# Fitting an antibody Fv to a bacterial plasmid maintenance system killer protein

This site on the bacterial plasmid maintenance system killer protein poses a mixed chemical problem. Its helices expose hydrophobic side chains among acidic and basic ones, so a binder must cover nonpolar surface while accommodating both charges.

Target sequence: MIKNIVGKITKDIAGKGTSKKFPKKLNDRAIFILMALSDVNDFKDLKKICEPPSLKIHKLKGSMKDYWSITIQKPWCIIFKYHRGDFIDVEIGDYHD

Starting Fv: VH: QVQLLESGAELARPGASVKLSCKASGYTFTDYIMQWVRQRPGQGLEWIGAILPSDGAARYSQKFKGKATLTADTSSSTASMQLSSLASEDSAVYYCARVYGEDSYWGQGTSVTVSS VL: DIQMTQSPSSLSASLGGKVTITCKANQDLDGYLAWYQHKPGKGPRLLIYYADELASGISSRFSGSGSGRDYSFSISNLEPEDAATYYCLQAELGRLTFGGGTKLEIK

The two are predicted to dock like this:
């Protein structure tokens, strides 16, 4: 379950389905990933949802080692923390490796 | 412009399956979620599910899991919904749609009649 | 899960009159609610989005308002073409939730 979302882009996509600071052609892909996260009760289910080769999930390193990342389309990602079926601080952003 | 053209009316017997199609034009088919909605006679509109054609991934309303299967063919820009194990309560008009925020594009509806 | 209660389920009104339809959600929608018109044989038509924004090409006789859980939709100066069923719609992360609908008849 998504506990909270963070940032203007994420709030606009989740609420309005679009954001001026985000490529319009990626809106619906971002929405669909968020929809998938909202359905997940177990991390195993998340890996199943991310099985399409175009979805890449990985753990971040360094100062963001508590975060996971799902790629929308480079450089755009969705990042979050995960705890017992809950997705925390879910954010769309332009994150570089 | 954006146009969603649905397949023709279906008459089916209980226990059969039907496959409805929705051909999209006027936009990049793979970039947008395709929604499916139904209306039973005398009832309101119900959400069935959604598919993202680029991934082929689909999400369903709990009520329609096991009843509906959504697919998309990117080479023909066509979304499809298969309805299985048809019963009389599946008689309805079925719509495909591209809907979010100010975007609102709907097919004309496909009537499905299930009778013995 | 989001649930919306739309009221009334039907109503009848005279030409030139005004009607108001309400939609109440079981949780805060932050204004992300739309109003649709639906006539037999046609797909639904968007009238109002984001609670109070008039869709492109839609008459200003249609209006919406509300916030939080409580939303209203009005048609003023009723015309014969306004006979239809009206729905509130909420989309959350691509999931659609419809109100139960209001059938409007014009006398």

All structures and binding outcomes here are computational predictions, and none has been measured. Binder residues are marked VH or VL, and unmarked residues belong to the target. Numbering is sequential along each chain. Each step modifies the reference, the best design so far.

## Step 1

With VH aspartate 31 to tyrosine, serine 54 to tryptophan and arginine 59 to tryptophan, plus VL tyrosine 32 to glutamine, predicted binding gets far worse. In the reference, VH Arg59 of CDR-H2 lies against Phe32 and Met35 and pairs with Asp39. Tryptophan cannot form that salt bridge, but without a reliable pose the cause stays uncertain.

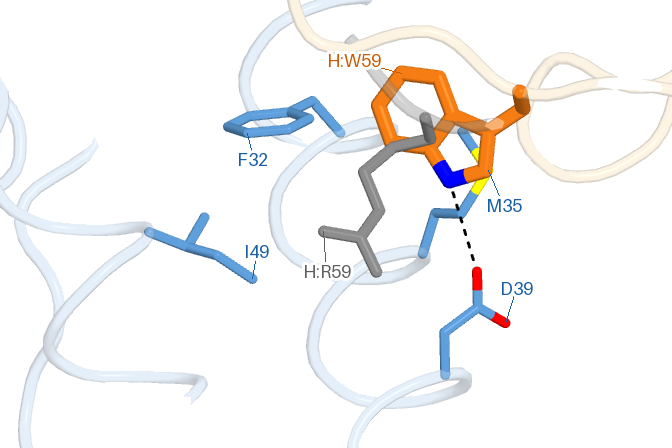
VH arginine 59 to tryptophan (old side chain gray, new orange), with target Phe32, Met35 and Asp39 in blue. Each close-up shows one of several predicted models, with close polar atoms joined by dashes; the discussion ignores those that don't recur across predictions.

## Step 2

For the variant combining VH alanine 50 to tyrosine, leucine 52 to glutamate and alanine 58 to valine with VL leucine 93 to glycine, predicted binding strength shrinks sharply. No dependable pose emerges. The changes plausibly strip away nonpolar cover, which VH Leu52 gives to Phe32 and VL Leu93, in CDR-L3, gives to Ala14 and Leu34.

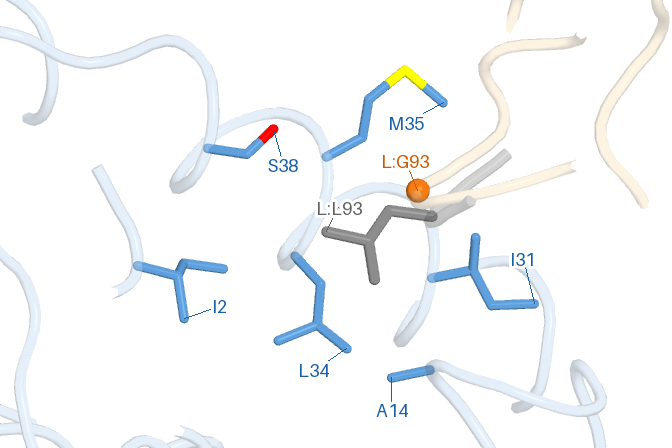
VL leucine 93 to glycine, overlaid on the reference pose, with Ala14 and Leu34.

## Step 3

The variant with VH aspartate 31 to lysine and leucine 52 to glutamate, plus VL tyrosine 50 to histidine and glycine 94 to glutamine, is a far weaker predicted binder than the reference. Its placement is unresolved. Putting a charge beside Phe32 may hurt, as may disturbing VL Tyr50's hydrogen bond to the Lys16 backbone.

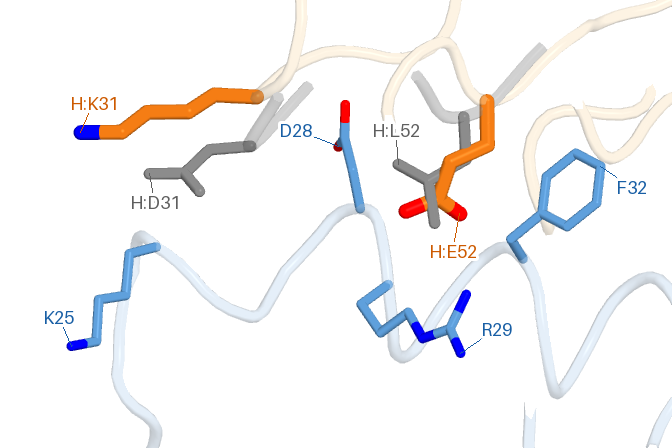
VH leucine 52 to glutamate and aspartate 31 to lysine, with Lys25, Asp28, Arg29 and Phe32.

## Step 4

VH aspartate 55 to tryptophan with VL glutamate 92 to isoleucine is favorable for predicted binding. The CDR-H2 position trades a salt bridge with Arg29 for packing against Phe32, Ile33 and Leu55, while VL Ile92 grazes Ala14 and Gly15. Added nonpolar burial may explain the gain. This variant becomes the reference.

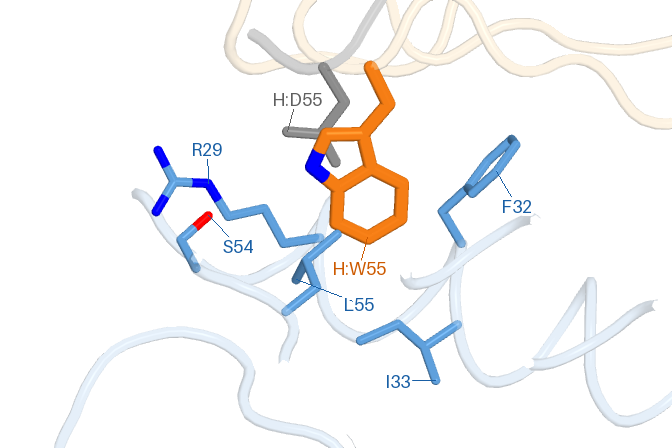
VH aspartate 55 to tryptophan, with Arg29, Phe32, Ile33 and Leu55.

## Step 5

Under VH aspartate 31 to asparagine and tryptophan 55 to tyrosine, plus VL alanine 91 to tryptophan and arginine 95 to methionine, predicted affinity moves downward. CDR-L3 loses VL Arg95's salt bridge to Asp39, and VH Tyr55 misses Ile33 and Leu55. New packing by VL Trp91 along Gly15 to Gly17 apparently cannot compensate.

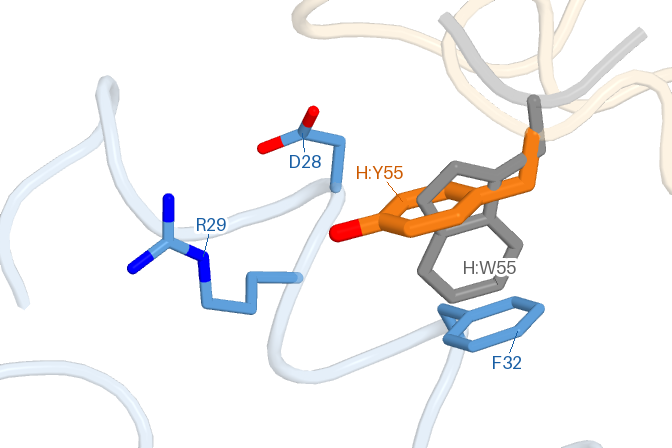
VH tryptophan 55 to tyrosine, the old binder overlaid on the new pose, with Arg29 and Phe32.

## Step 6

With VH tryptophan 55 to aspartate and VL leucine 93 to isoleucine, predicted binding stays about where it was. VH Asp55 makes no lasting contact, while VL Ile93 keeps the backbone hydrogen bond with Ala14 and the packing against Leu34. The contacts do not explain why losing tryptophan is tolerated. The reference stands.

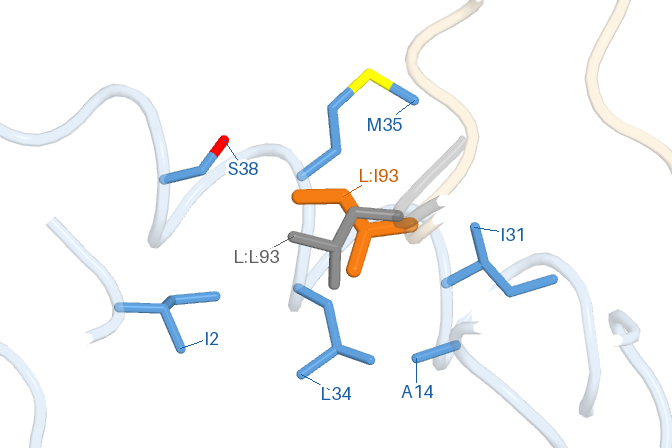
VL leucine 93 to isoleucine, with Ile2, Ala14 and Leu34.

## Step 7

For VH isoleucine 33 to valine with VL tyrosine 32 to arginine, computed binding strength shrinks greatly. No reliable pose results. Valine may loosen CDR-H1's fit against Asp28, Ile31 and Phe32, and arginine in CDR-L1 may repel Lys16, against which the tyrosine rests.

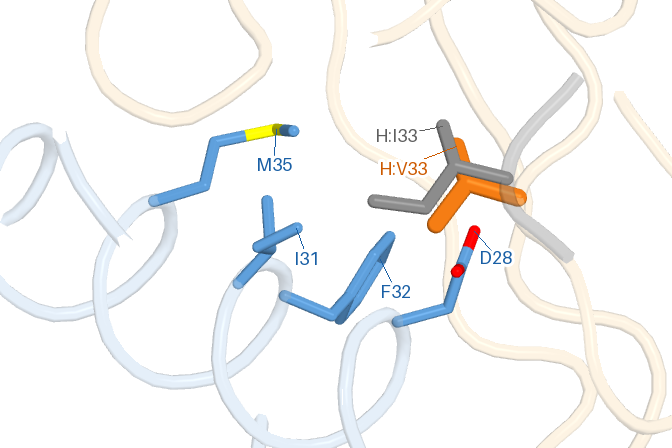
VH isoleucine 33 to valine, with Asp28, Ile31 and Phe32.

## Step 8

The variant with VH tryptophan 55 to methionine, plus VL tyrosine 32 to aspartate, isoleucine 92 to phenylalanine and leucine 93 to isoleucine, is a stronger predicted binder than the reference. VL Asp32 adds a salt bridge to Lys16, VL Phe92 reaches Ile5 and Ala14, and VH Met55 still covers Phe32 and Leu55. Charge pairing and fuller packing may both contribute. All four changes carry forward.

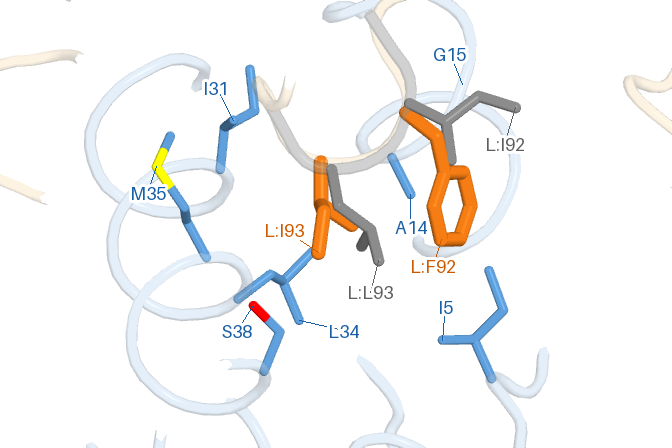
VL leucine 93 to isoleucine and isoleucine 92 to phenylalanine, with Ile5, Ala14 and Leu34.

## Step 9

VH tyrosine 32 to histidine with VH glycine 56 to isoleucine is roughly neutral for predicted binding. The smaller CDR-H1 ring loosens its contact with Asp28, and VH Ile56 only brushes Glu51 and Pro52. The reference is unchanged.

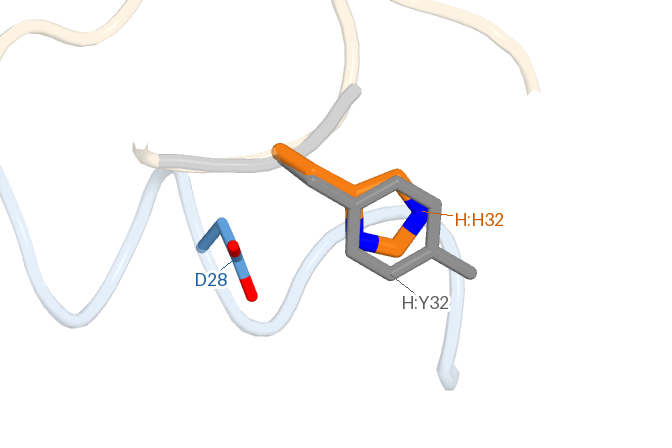
VH tyrosine 32 to histidine, with Asp28.

## Step 10

Under VH tyrosine 32 to histidine, methionine 55 to aspartate, glycine 56 to isoleucine and tyrosine 100 to leucine, predicted affinity moves upward. VH Ile56 takes over Phe32 and Leu55, while VH Asp55 meets Pro52 and hydrogen-bonds to Ser54. In CDR-H3, VH Leu100 retains only the Ile31 contact. Comparison with step 9 suggests that removing methionine makes room for isoleucine, although the leucine may also contribute. This variant becomes the reference.

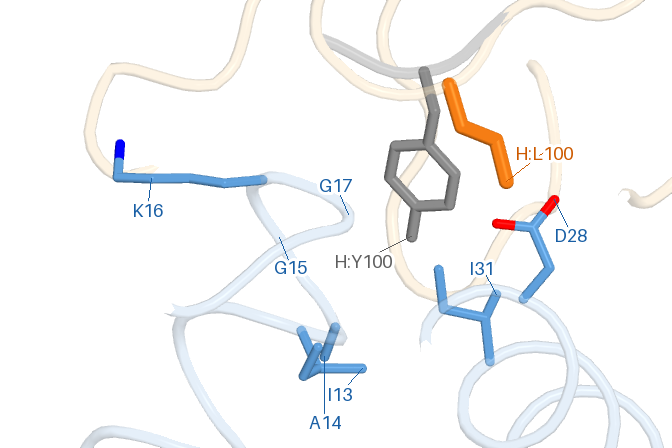
VH tyrosine 100 to leucine, with Ala14, Lys16, Gly17 and Ile31.

## Step 11

With VH isoleucine 56 to glycine and VL isoleucine 93 to leucine, predicted binding gets worse. Glycine gives up the packing against Phe32 and Leu55, whereas VL Leu93 preserves its position's contacts. The missing VH side chain is therefore the likelier cause.

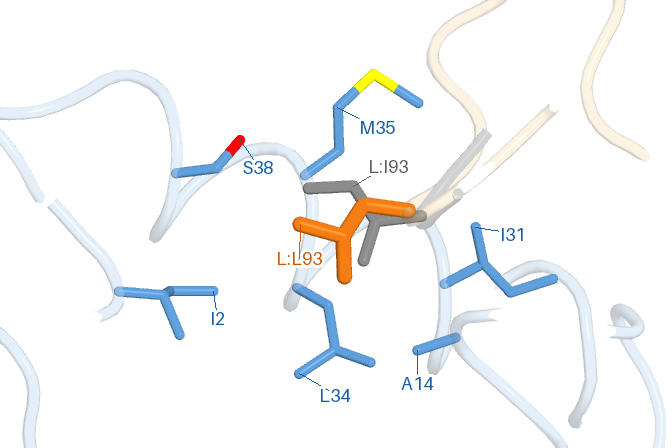
VL isoleucine 93 to leucine, with Ala14 and Leu34.

## Step 12

For VH isoleucine 51 to glutamate, leucine 52 to phenylalanine and arginine 59 to leucine, with VL arginine 95 to histidine, modelled binding strength shrinks. Packing against Phe32 largely survives, but both arginine salt bridges to Asp39 disappear, as does VL Asp32's bridge to Lys16. A hydrogen bond from VL His95 to Asp39 seems a poor substitute.

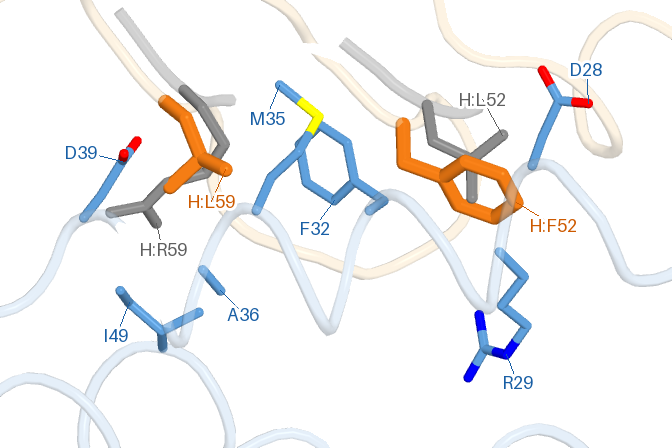
VH arginine 59 to leucine and leucine 52 to phenylalanine, with Arg29, Phe32, Met35 and Asp39.

## Step 13

The variant with VH aspartate 31 to asparagine, serine 54 to threonine and alanine 57 to arginine, plus VL glycine 94 to proline, is a weaker predicted binder than the reference. VH Arg57 pairs with Glu51 but approaches the like charge of Lys48. VL Pro94 gains contact with Ile31 and Met35 as VH residues lose it. Repulsion or disturbed packing could be responsible.

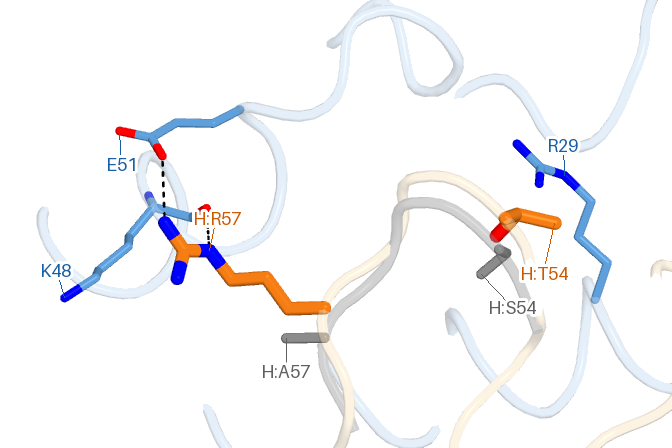
VH alanine 57 to arginine and serine 54 to threonine, with Arg29, Lys48 and Glu51.

## Step 14

VH isoleucine 51 to glutamate with VL tyrosine 50 to aspartate is about neutral for predicted binding. VH position 51 stays peripheral. CDR-L2 loses its hydrogen bond to the Lys16 backbone, perhaps offset by a new salt bridge from VH Asp55 to Arg29. Neither change is kept.

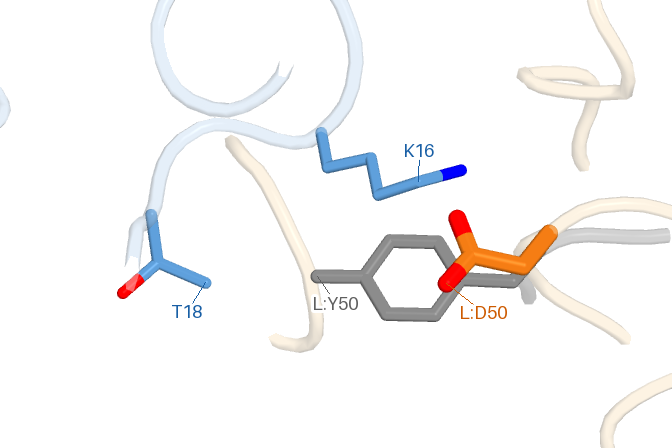
VL tyrosine 50 to aspartate, with Lys16 and Thr18.

## Step 15

Under VH aspartate 55 to asparagine and arginine 59 to tyrosine, expected affinity moves steeply downward. VH Tyr59 covers the same residues as arginine but cannot pair charges with Asp39, and VH Asn55 leaves Pro52 and Ser54 for Phe32. Neighboring CDR-H2 packing also erodes. VH Lys65 picks up Asp39, apparently without repairing the loss.

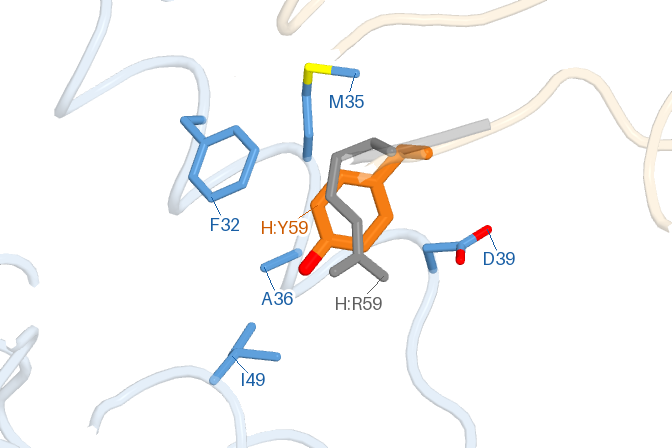
VH arginine 59 to tyrosine, with Phe32, Met35, Ala36 and Asp39.

## Step 16

With VH alanine 50 to phenylalanine, leucine 52 to methionine and alanine 57 to phenylalanine, plus VL alanine 91 to tyrosine, predicted binding gets far worse. Each new ring finds target contacts, but VH Trp47 loses Met35 and VH Ile56 loses Phe32. The added bulk may displace established packing, though the contacts do not fully explain so large a drop.

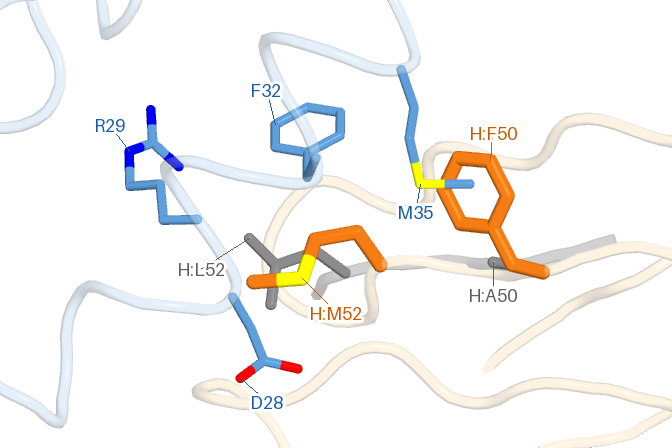
VH leucine 52 to methionine and alanine 50 to phenylalanine, with Arg29, Phe32 and Met35.

## Step 17

For VH alanine 57 to tyrosine and arginine 59 to isoleucine, computed binding strength shrinks. VH Tyr57 reaches Phe32 and Ile49, and VH Ile59 preserves the packing but not the salt bridge. That loss, together with VH Asp55 leaving Pro52 and Ser54, may outweigh the gains, even as VH Lys65 again engages Asp39.

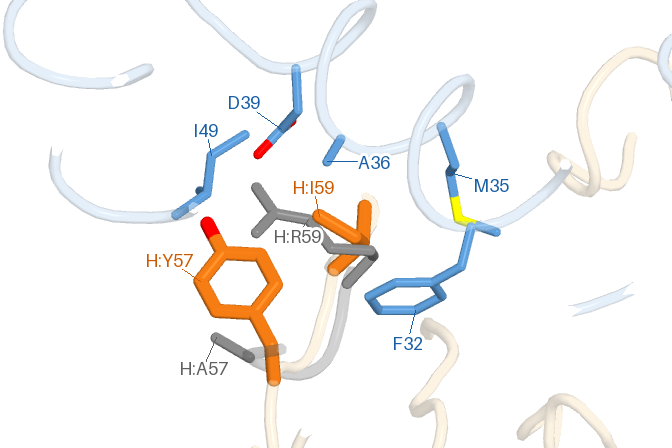
VH arginine 59 to isoleucine and alanine 57 to tyrosine, with Phe32, Asp39 and Ile49.

## Step 18

The variant with VH serine 54 to threonine and VL isoleucine 93 to valine is predicted to bind about as well as the reference. VH position 54 still only grazes Arg29. VL Val93 keeps Ala14 and Leu34 and adds Met35, suggesting that a smaller branched side chain suffices. Neither change is kept.

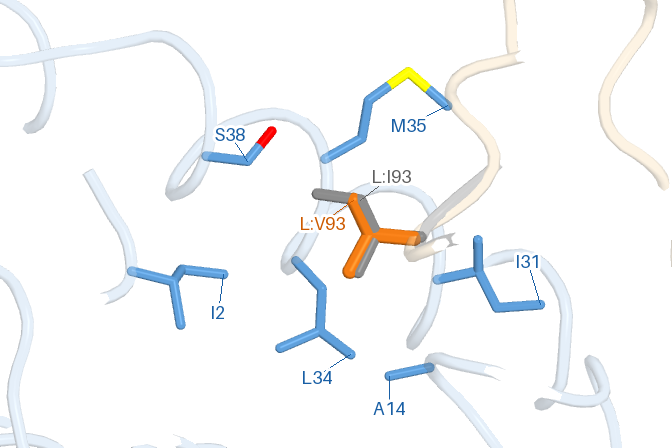
VL isoleucine 93 to valine, with Ala14, Leu34 and Met35.

## Final design and target preferences

The best design comes from step 10 and is predicted to bind far better than the start, with a confidently modelled interface. Its new residues are VH His32, Ile56 and Leu100, and VL Asp32, Phe92 and Ile93.

Final Fv: VH: QVQLLESGAELARPGASVKLSCKASGYTFTDHIMQWVRQRPGQGLEWIGAILPSDIAARYSQKFKGKATLTADTSSSTASMQLSSLASEDSAVYYCARVLGEDSYWGQGTSVTVSS VL: DIQMTQSPSSLSASLGGKVTITCKANQDLDGDLAWYQHKPGKGPRLLIYYADELASGISSRFSGSGSGRDYSFSISNLEPEDAATYYCLQAFIGRLTFGGGTKLEIK

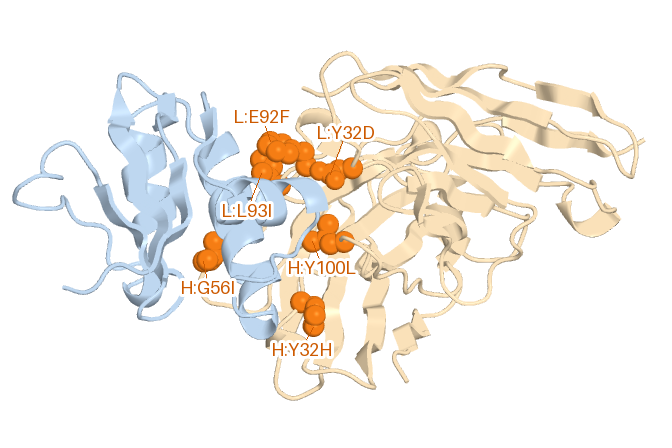
The final complex, target pale blue and binder pale orange, with side chains that differ from the start as orange spheres.

Because every step combines changes, preferences at single positions are inferences. The predictions favor aliphatic cover around Ile31, Phe32 and Leu55, supplied by VH Ile33, VH Leu52, VH Ile56 and VH Leu100. Near Ala14, they favor phenylalanine at VL 92 and a branched nonpolar side chain at VL 93. At the edges, they favor complementary charges: VH Arg59 and VL Arg95 for Asp39, and VL Asp32 for Lys16.

They disfavor designs that replace either arginine, put glutamate at VH 52 or arginine at VL 32, or reduce VH 56 or VL 93 to glycine. They also favor keeping VH 50, VH 57 and VL 91 small, since bulky replacements accompany weaker predicted binding even when they add contacts.